Nanobody variants against Activator of Hsp90 ATPase 1 family protein

The target was Activator of Hsp90 ATPase 1 family protein: MAQEPVFQYTHVEAGLVENVVLRPTESSETYPSGWKYTLHLGTLEDLTLVRFDNAHEDTKGHEHHTAAGDVDDVTFPGMEELLVDFWASADEYWEAVGGDPPRPY

The starting nanobody, numbered sequentially along its chain, was: EVQLVESGGGVVQPGGSLRLSCAASGFTFSYYAMSWVRQAPGKGPEWVSSIRNFFGRTLYADSVKGRFTISRDNSKNTLYLQMNSLRPEDTALYYCARDLFIMTGGEPYHHFDHSSQGTLVTVSS

Co-folded model of the target and the binder:
Amino acid sequence: MAQEPVFQYTHVEAGLVENVVLRPTESSETYPSGWKYTLHLGTLEDLTLVRFDNAHEDTKGHEHHTAAGDVDDVTFPGMEELLVDFWASADEYWEAVGGDPPRPY
Amino acid sequence: EVQLVESGGGVVQPGGSLRLSCAASGFTFSYYAMSWVRQAPGKGPEWVSSIRNFFGRTLYADSVKGRFTISRDNSKNTLYLQMNSLRPEDTALYYCARDLFIMTGGEPYHHFDHSSQGTLVTVSS
């Protein structure tokens, strides 16, 4: 049974969608980090602007997707630091559209 | 097999202090936000305070700000509530809960998926 997220939100404003989902897992061959996460900023037309995910951590590690279409394998810095890194990147886009996403943390 | 067991309730005079503890087991405590909830006699549950799993962020109901302090010790799998300057209206059954923070449609939402049985706090002269 997949565990429920321990932190989850979606914010839609000014044509942008920010979606964050953090699910604890047990450390395993599939998720050595102990987390399954998606940190996503994109457009309503499904264009990715910034995304971090580990859907295939066991084979592809921790992925960073950019607006240019690049997919980079990044070192997992821990869940807190990854959230900070994601929010810093996403804020550049939010500032450009004058948006005010919820950042409860 | 999630278990939350609270302690520290009792009878105290107005202006007094109590410290509640909540021992957690059966899950990775540090991954979850935790909350205190109280229920006064004849009333529904009232959220009191939360502490997030990340960044150390704490939140308080207006009725307890400045008087109550939530904290956690992840090495001991324990949640705490320090209650100072207690008032008769703080009389309630206090319980701890595992809190799944969810925000849908721009509205924040506490989702308590497991809670303890509660410890009674009575504030009376």
């Amino acid at each position: 049974m997949a565990q429920e997220p321990v932190f989850q939100y979606t914010h839609v404003e000014a044509g942008l969608v920010e979606n964050v989902v953090l699910r604890p897992t047990e450390s395993s061959e599939t998720y050595p980090s102990g987390w399954k996460y998606t940190l996503h900023l994109g457009t309503l037309e499904d264009l990715t602007l910034v995304r971090f995910d580990n859907a295939h951590e066991d084979t592809k590690g921790h992925e960073h997707h950019t607006a240019a279409g690049d997919v980079d394998d990044v070192t997992f810095p821990g869940m807190e630091e990854l959230l900070v890194d994601f929010w810093a990147s996403a804020d550049e886009y939010w500032e450009a559209v004058g948006g005010d996403p919820p950042r409860p943390y | 097999e999630v278990q939350l067991v609270e302690s520290g309730g009792g009878v105290v005079q107005p202006g007094g202090s109590l410290r509640l503890s909540c021992a957690a087991s059966g899950f990775t405590f540090s991954y979850y936000a935790m909350s205190w909830v109280r229920q006064a006699p004849g009333k529904g549950p009232e959220w009191v305070s939360s502490i997030r799993n990340f960044f150390g962020r704490t939140l308080y109901a207006d009725s307890v700000k400045g008087r109550f302090t939530i904290s956690r010790d992840n090495s001991k799998n324990t949640l705490y509530l320090q209650m100072n300057s207690l008032r008769p209206e703080d009389t309630a059954l206090y319980y701890c809960a595992r809190d799944l923070f969810i925000m849908t449609g721009g509205e924040p939402y506490h989702h308590f998926d497991h809670s303890s049985q509660g410890t009674l706090v009575t504030v009376s002269s």

All structures and effects on binding described here were predicted by computation, and none was measured.

The first variant put arginine in place of the binder's Phe55 and isoleucine in place of Phe101. Phe55 had rested on the target's Tyr105 and helical Glu80, Leu83, Val84 and Trp87, and Phe101 on target Phe7 and Pro104. The modelled interface deteriorated sharply, and no reliable pose emerged. Losing two rings from largely nonpolar surfaces was the likely cause, though the swaps could not be judged separately.

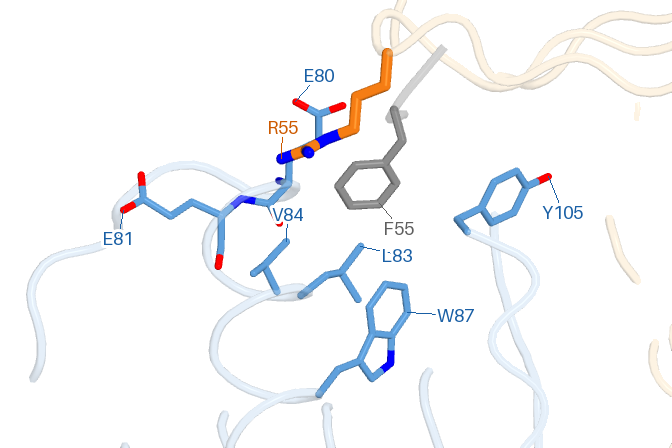
Arginine (orange) in place of Phe55 (gray), overlaid on the starting pose, with target Glu80, Leu83, Val84, Trp87 and Tyr105 (blue). The close-ups each come from a single predicted structure, whose polar contacts are dashed; the description keeps to bonds found in a majority of the models.

The parent, meaning the best design so far, was still the starting sequence, and it next received tyrosine in place of Phe55, against the same helix. This variant scored below the parent and could not be placed confidently. The patch may have had little tolerance for an added hydroxyl.

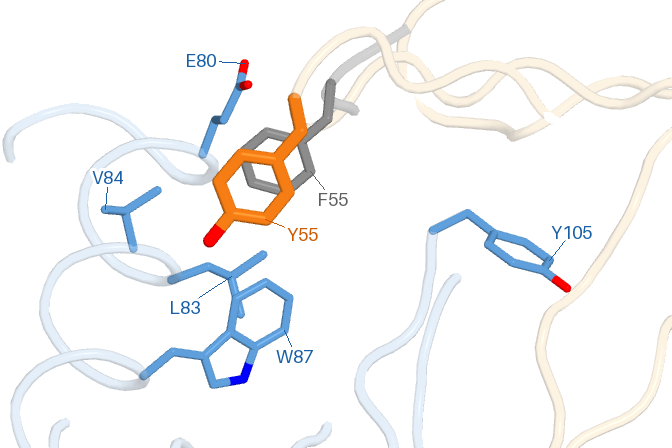
Tyrosine in place of Phe55, with target Glu80, Leu83, Val84 and Trp87.

Glutamine was tried in place of the binder's Asn53, which only grazed target Val6. Predicted binding improved, and this variant became the parent. Gln53 hydrogen-bonded to the backbone of Val6, suggesting that one extra methylene brought the amide within reach of that strand.

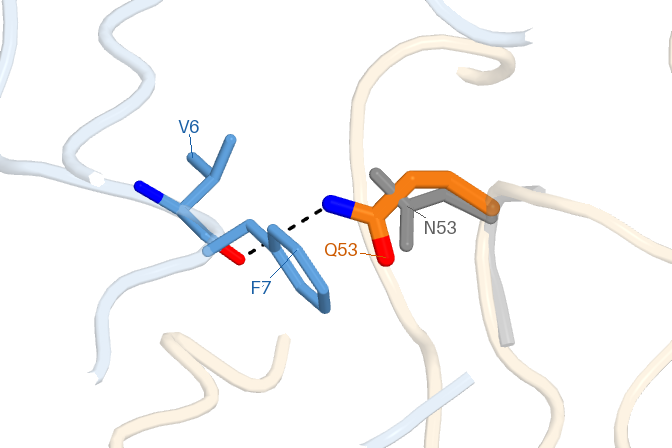
Glutamine in place of Asn53, with target Val6 and Phe7.

Tryptophan went in place of the binder's Phe101, which lay against target Phe7 and Pro104 and shared a backbone hydrogen bond with Gln8. Predicted binding was essentially unchanged, and the swap was not kept. The larger ring only brushed those residues and Val6, while binder Tyr31 gained a hydrogen bond to the backbone of target Ser33, perhaps offsetting the looser fit.

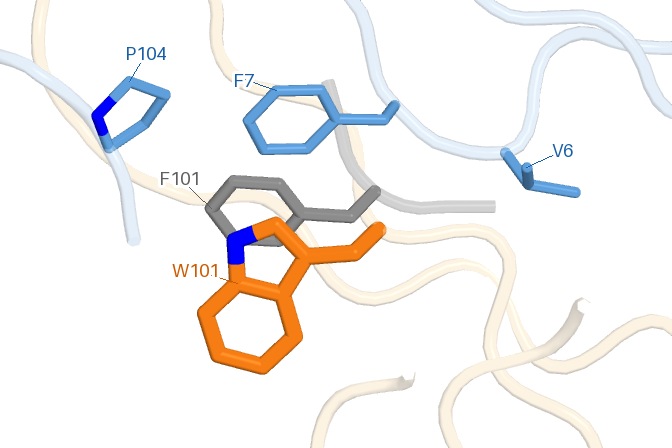
Tryptophan in place of Phe101, with target Val6, Phe7 and Pro104.

Another variant had alanine in place of the binder's Phe54, whose ring sat among the target's strand residues Phe7, Leu22 and Trp35 and helix residues Met79, Glu80 and Leu83. It scored far below the parent, with no dependable pose. A methyl group presumably left this hydrophobic pocket mostly empty.

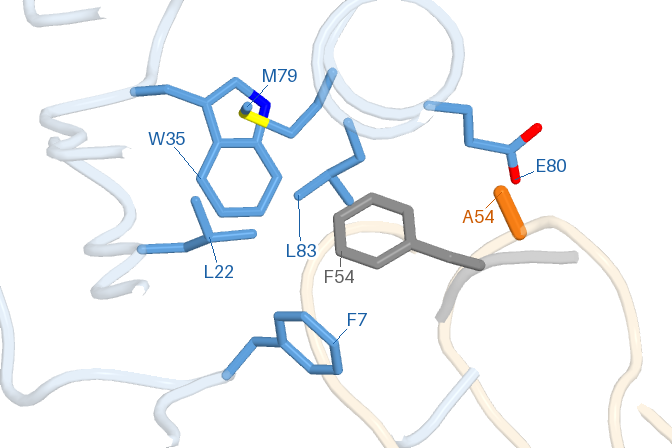
Alanine in place of Phe54, overlaid on the parent's pose, with target Phe7, Leu22, Trp35 and Met79.

Arginine was put in place of the binder's Gln53, the hydrogen-bond partner of target Val6. The swap was computed to be strongly unfavorable, and the binder's position became uncertain. A long, charged side chain may not have fitted where the two neutral amides had.

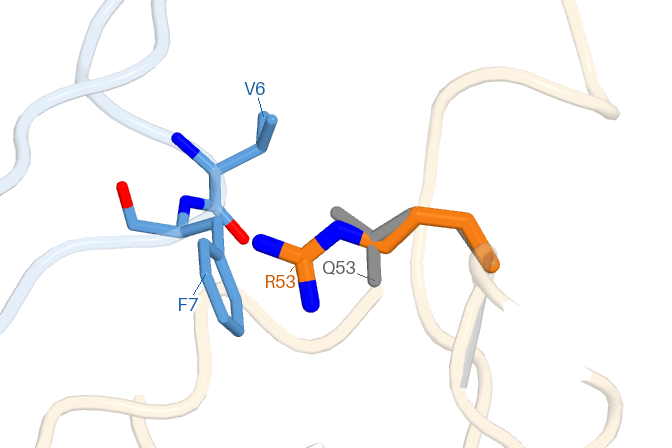
Arginine in place of Gln53, overlaid on the parent's pose, with target Val6 and Phe7.

Valine in place of the binder's Phe55 changed the residue covering target Glu80, Leu83, Val84, Trp87 and Tyr105. Predicted binding was greatly reduced. Val55 held on to Glu80 alone, through packing and a backbone hydrogen bond. Binder Phe54 also lost target Leu22 and Leu83, and binder Tyr32 lost Pro24, so the ring at 55 probably helped seat other residues too.

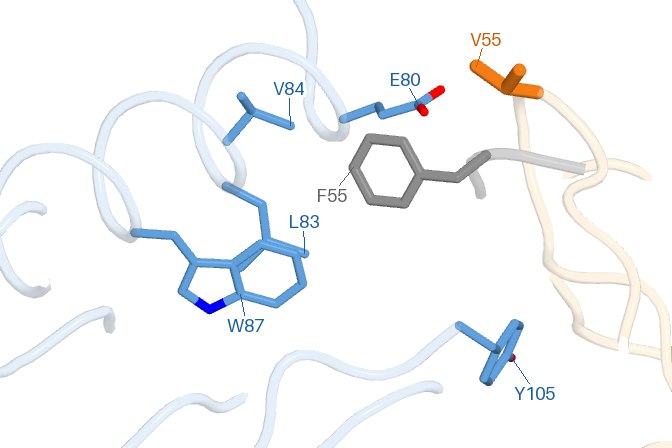
Valine in place of Phe55, with target Glu80, Leu83, Val84 and Trp87.

Serine in place of the binder's Tyr32 was combined with tyrosine in place of Phe54. Tyr32 had touched target Val6 and Pro24, and Phe54 had filled the hydrophobic pocket. The variant was far inferior by the score and lacked a trustworthy pose. Burying a hydroxyl at 54, removing the ring at 32, or both could have been responsible.

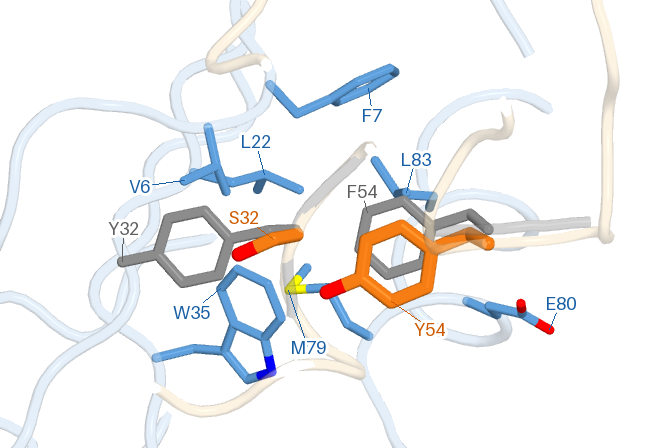
Tyrosine in place of Phe54 and serine in place of Tyr32, overlaid on the parent's pose, with target Val6, Leu22, Trp35 and Met79.

Isoleucine in place of the binder's Leu100 came with methionine in place of Ile102. Leu100 had contacted target Glu4 and Val6, and Ile102 had contacted Gln8. The variant scored about level with the parent and was set aside. These positions still reached Val6 and Gln8, as might be expected of similar nonpolar side chains, although the Glu4 contact and binder Gln53's hydrogen bond disappeared.

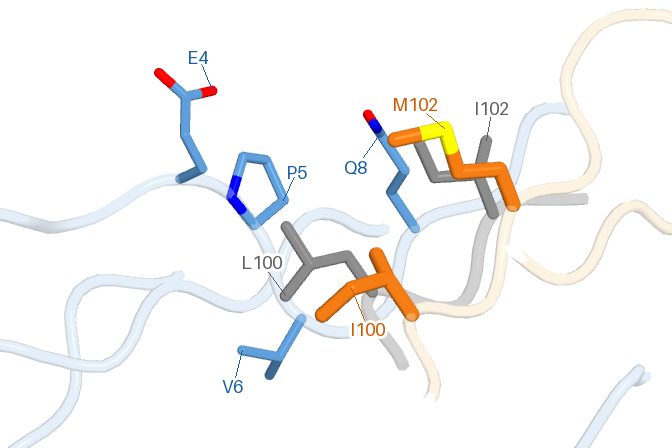
Isoleucine in place of Leu100 and methionine in place of Ile102, with target Glu4, Val6 and Gln8.

Arginine in place of the binder's Phe101 was paired with proline in place of Gly106. Phe101 had engaged target Phe7, Gln8 and Pro104, while Gly106 had skimmed Pro102. The modelled interface deteriorated. Arg101 scarcely reached Gln8, and Pro106 made no lasting contact. Binder Met103 lost target Pro104 and its backbone bond with Gln8, and binder Leu100 lost Val6. Either the charge or the rigid proline may have shifted this loop off the target strand.

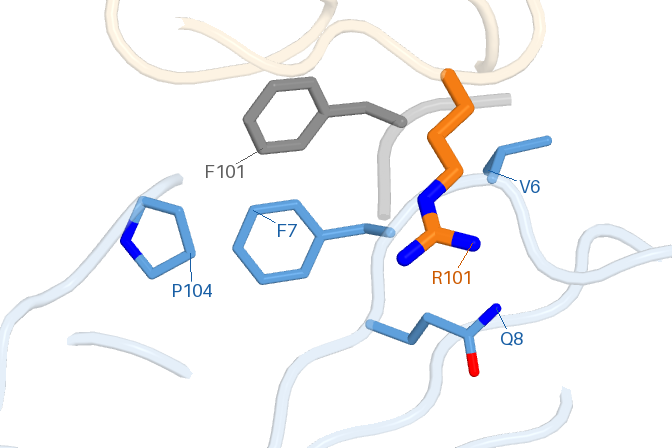
Arginine in place of Phe101, with target Val6, Phe7, Gln8 and Pro104.

Methionine went in place of both the binder's Tyr31, which leaned on target Pro24 and Trp35, and Gly106, beside target Pro102. Predicted binding hardly moved, and the parent stayed. Met31 kept both contacts and added target Gly34, while Met106 settled against Pro102. The extra packing may have been offset by the cost of ordering two flexible side chains.

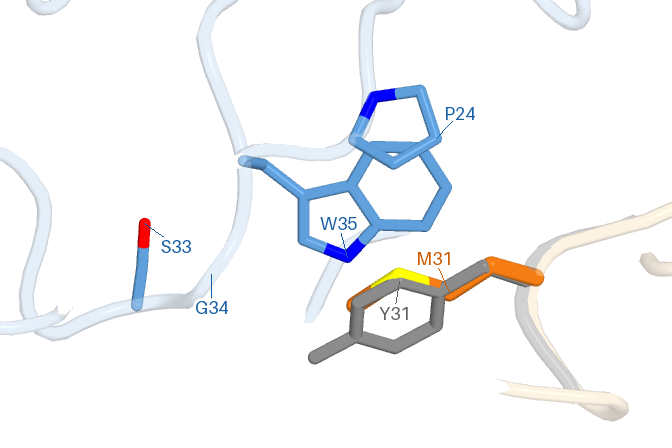
Methionine in place of Tyr31, with target Pro24, Gly34 and Trp35.

Phenylalanine in place of the binder's Tyr31 removed just the hydroxyl from the ring beside target Pro24 and Trp35. The variant scored about the same as the parent and was not adopted. Phe31 touched both residues as well as Gly34, suggesting that the hydroxyl had contributed little.

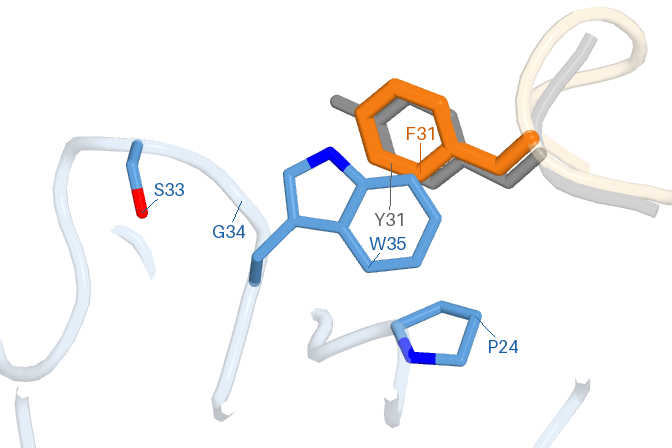
Phenylalanine in place of Tyr31, with target Pro24, Gly34 and Trp35.

Leucine in place of Tyr31 presented a branched side chain to the same target residues. This swap was computed to be unfavorable. Leu31 still met Pro24 and Trp35, so the contacts did not explain the result.

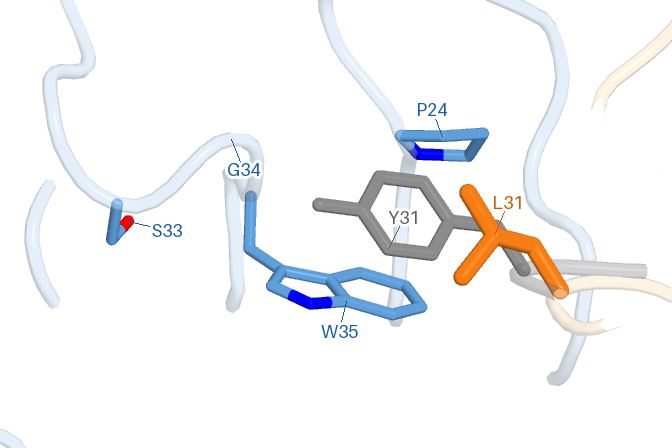
Leucine in place of Tyr31, with target Pro24, Gly34 and Trp35.

Arginine was tried in place of the binder's Phe54, in the pocket lined by target Phe7, Leu22, Trp35, Met79 and Leu83. Predicted binding fell steeply, and no convincing pose was found. Burying a charge among these nonpolar side chains was probably too costly, even with target Glu80 nearby.

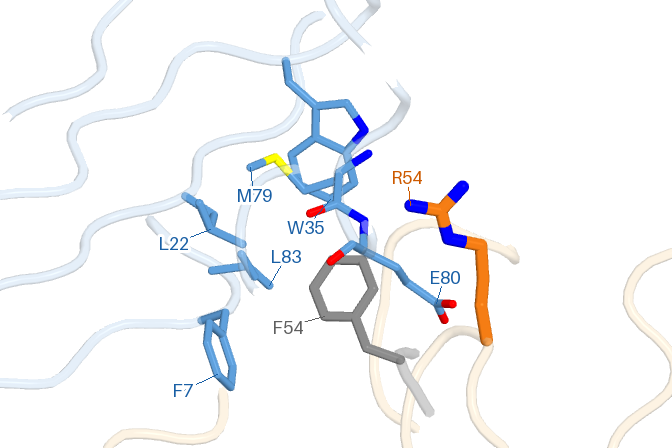
Arginine in place of Phe54, overlaid on the parent's pose, with target Leu22, Trp35, Met79 and Glu80.

Arginine in place of the binder's Tyr31 came together with isoleucine in place of Thr104. Tyr31 had rested on target Pro24 and Trp35, and Thr104 had lightly touched Thr10. The pair scored above the parent and was carried forward. Arg31 kept the old contacts, added target Gly34 and hydrogen-bonded to its backbone, whereas Ile104 had no consistent partner. Arginine can pack with its stem and bond with its tip, which may have helped, but neither swap was tested alone.

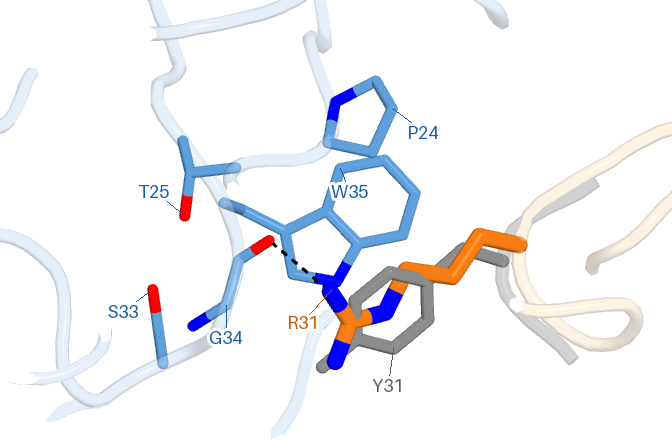
Arginine in place of Tyr31, with target Pro24, Gly34 and Trp35.

The new parent received threonine in place of Phe54, the ring between the target's strands and helix. The modelled interface deteriorated severely, leaving no reliable pose. Threonine was probably too small and polar for the pocket.

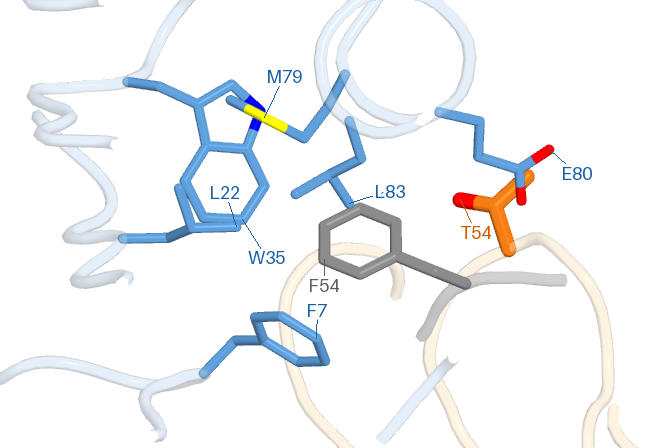
Threonine in place of Phe54, overlaid on the parent's pose, with target Phe7, Leu22, Trp35 and Met79.

Leucine in place of the binder's Phe55 was combined with isoleucine in place of Met103. Phe55 had covered target Glu80, Leu83, Val84, Trp87 and Pro104. Met103 had touched target Tyr9 and Tyr105 and paired its backbone with Gln8 and Thr10. The variant was inferior by the score. Leu55 retained only Glu80 and Trp87, Ile103 touched Pro104 without the backbone pairing, and binder Tyr32 lost Pro24. Reduced helix coverage and lost strand pairing could each have contributed.

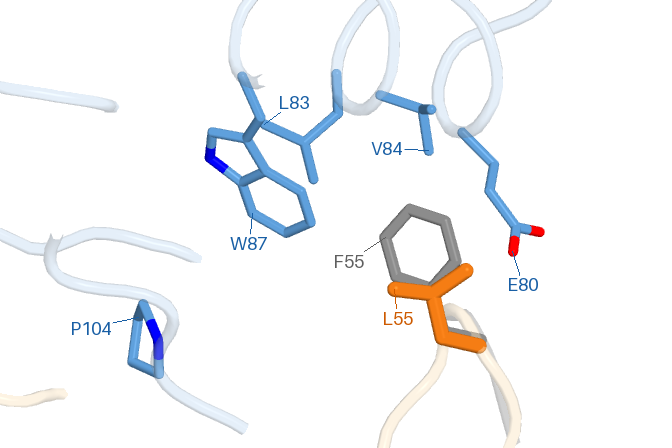
Leucine in place of Phe55, with target Glu80, Leu83, Val84 and Trp87.

Asparagine went in place of the binder's Gly105, which had no persistent contact with the target. The modelled interface improved, and the swap was kept. Asn105 paired backbone to backbone with target Thr10 and hydrogen-bonded to the backbone of Val12. The backbones of binder Asn105 and Gly106 also bonded to target Tyr105, while binder Tyr32 lost Pro24. The longer run of hydrogen bonds along the strand plausibly outweighed that loss.

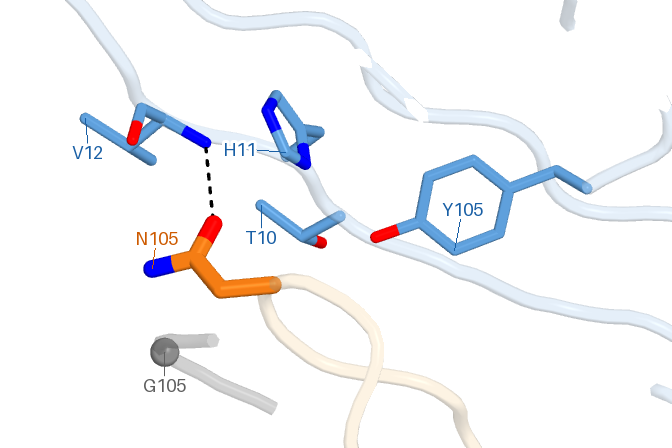
Asparagine in place of Gly105, with the parent overlaid on the new pose, beside target Thr10, His11, Val12 and Tyr105.

That variant was the best overall, carrying Arg31, Gln53, Ile104 and Asn105, and it scored far above the start with a confidently predicted interface: EVQLVESGGGVVQPGGSLRLSCAASGFTFSRYAMSWVRQAPGKGPEWVSSIRQFFGRTLYADSVKGRFTISRDNSKNTLYLQMNSLRPEDTALYYCARDLFIMINGEPYHHFDHSSQGTLVTVSS

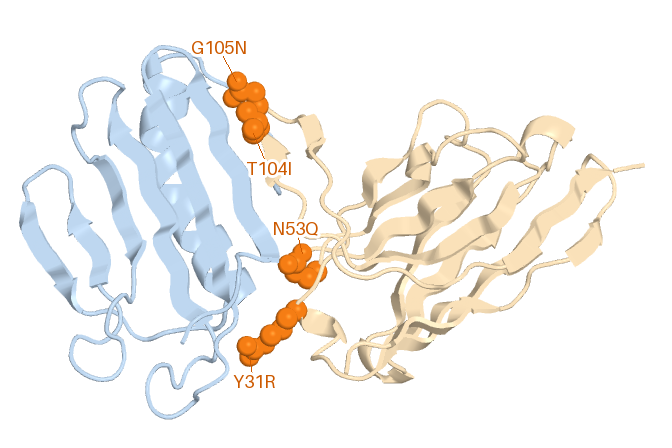
The final complex, with the target pale blue, the binder pale orange and side chains that differ from the start as orange spheres.

Above all, the predictions favored phenylalanine at binder positions 54 and 55, one filling the pocket around target Leu22, Trp35 and Met79 and the other covering Leu83, Val84 and Trp87. Around this core they favored hydrogen bonds to the target's backbone: glutamine at 53 reaching Val6, methionine at 103 pairing with Gln8 and Thr10, and asparagine at 105 continuing to Val12. Binder position 31 accepted tyrosine, phenylalanine or methionine, and arginine there was favorable together with Ile104. Positions 100 to 102 tolerated similar nonpolar residues.

The predictions argued against smaller, more polar or charged side chains at 54 and 55, arginine at 53 and leucine at 31. Serine at 32, isoleucine or arginine at 101, isoleucine at 103 and proline at 106 appeared only in unfavorable pairs, so the case for avoiding each was less certain.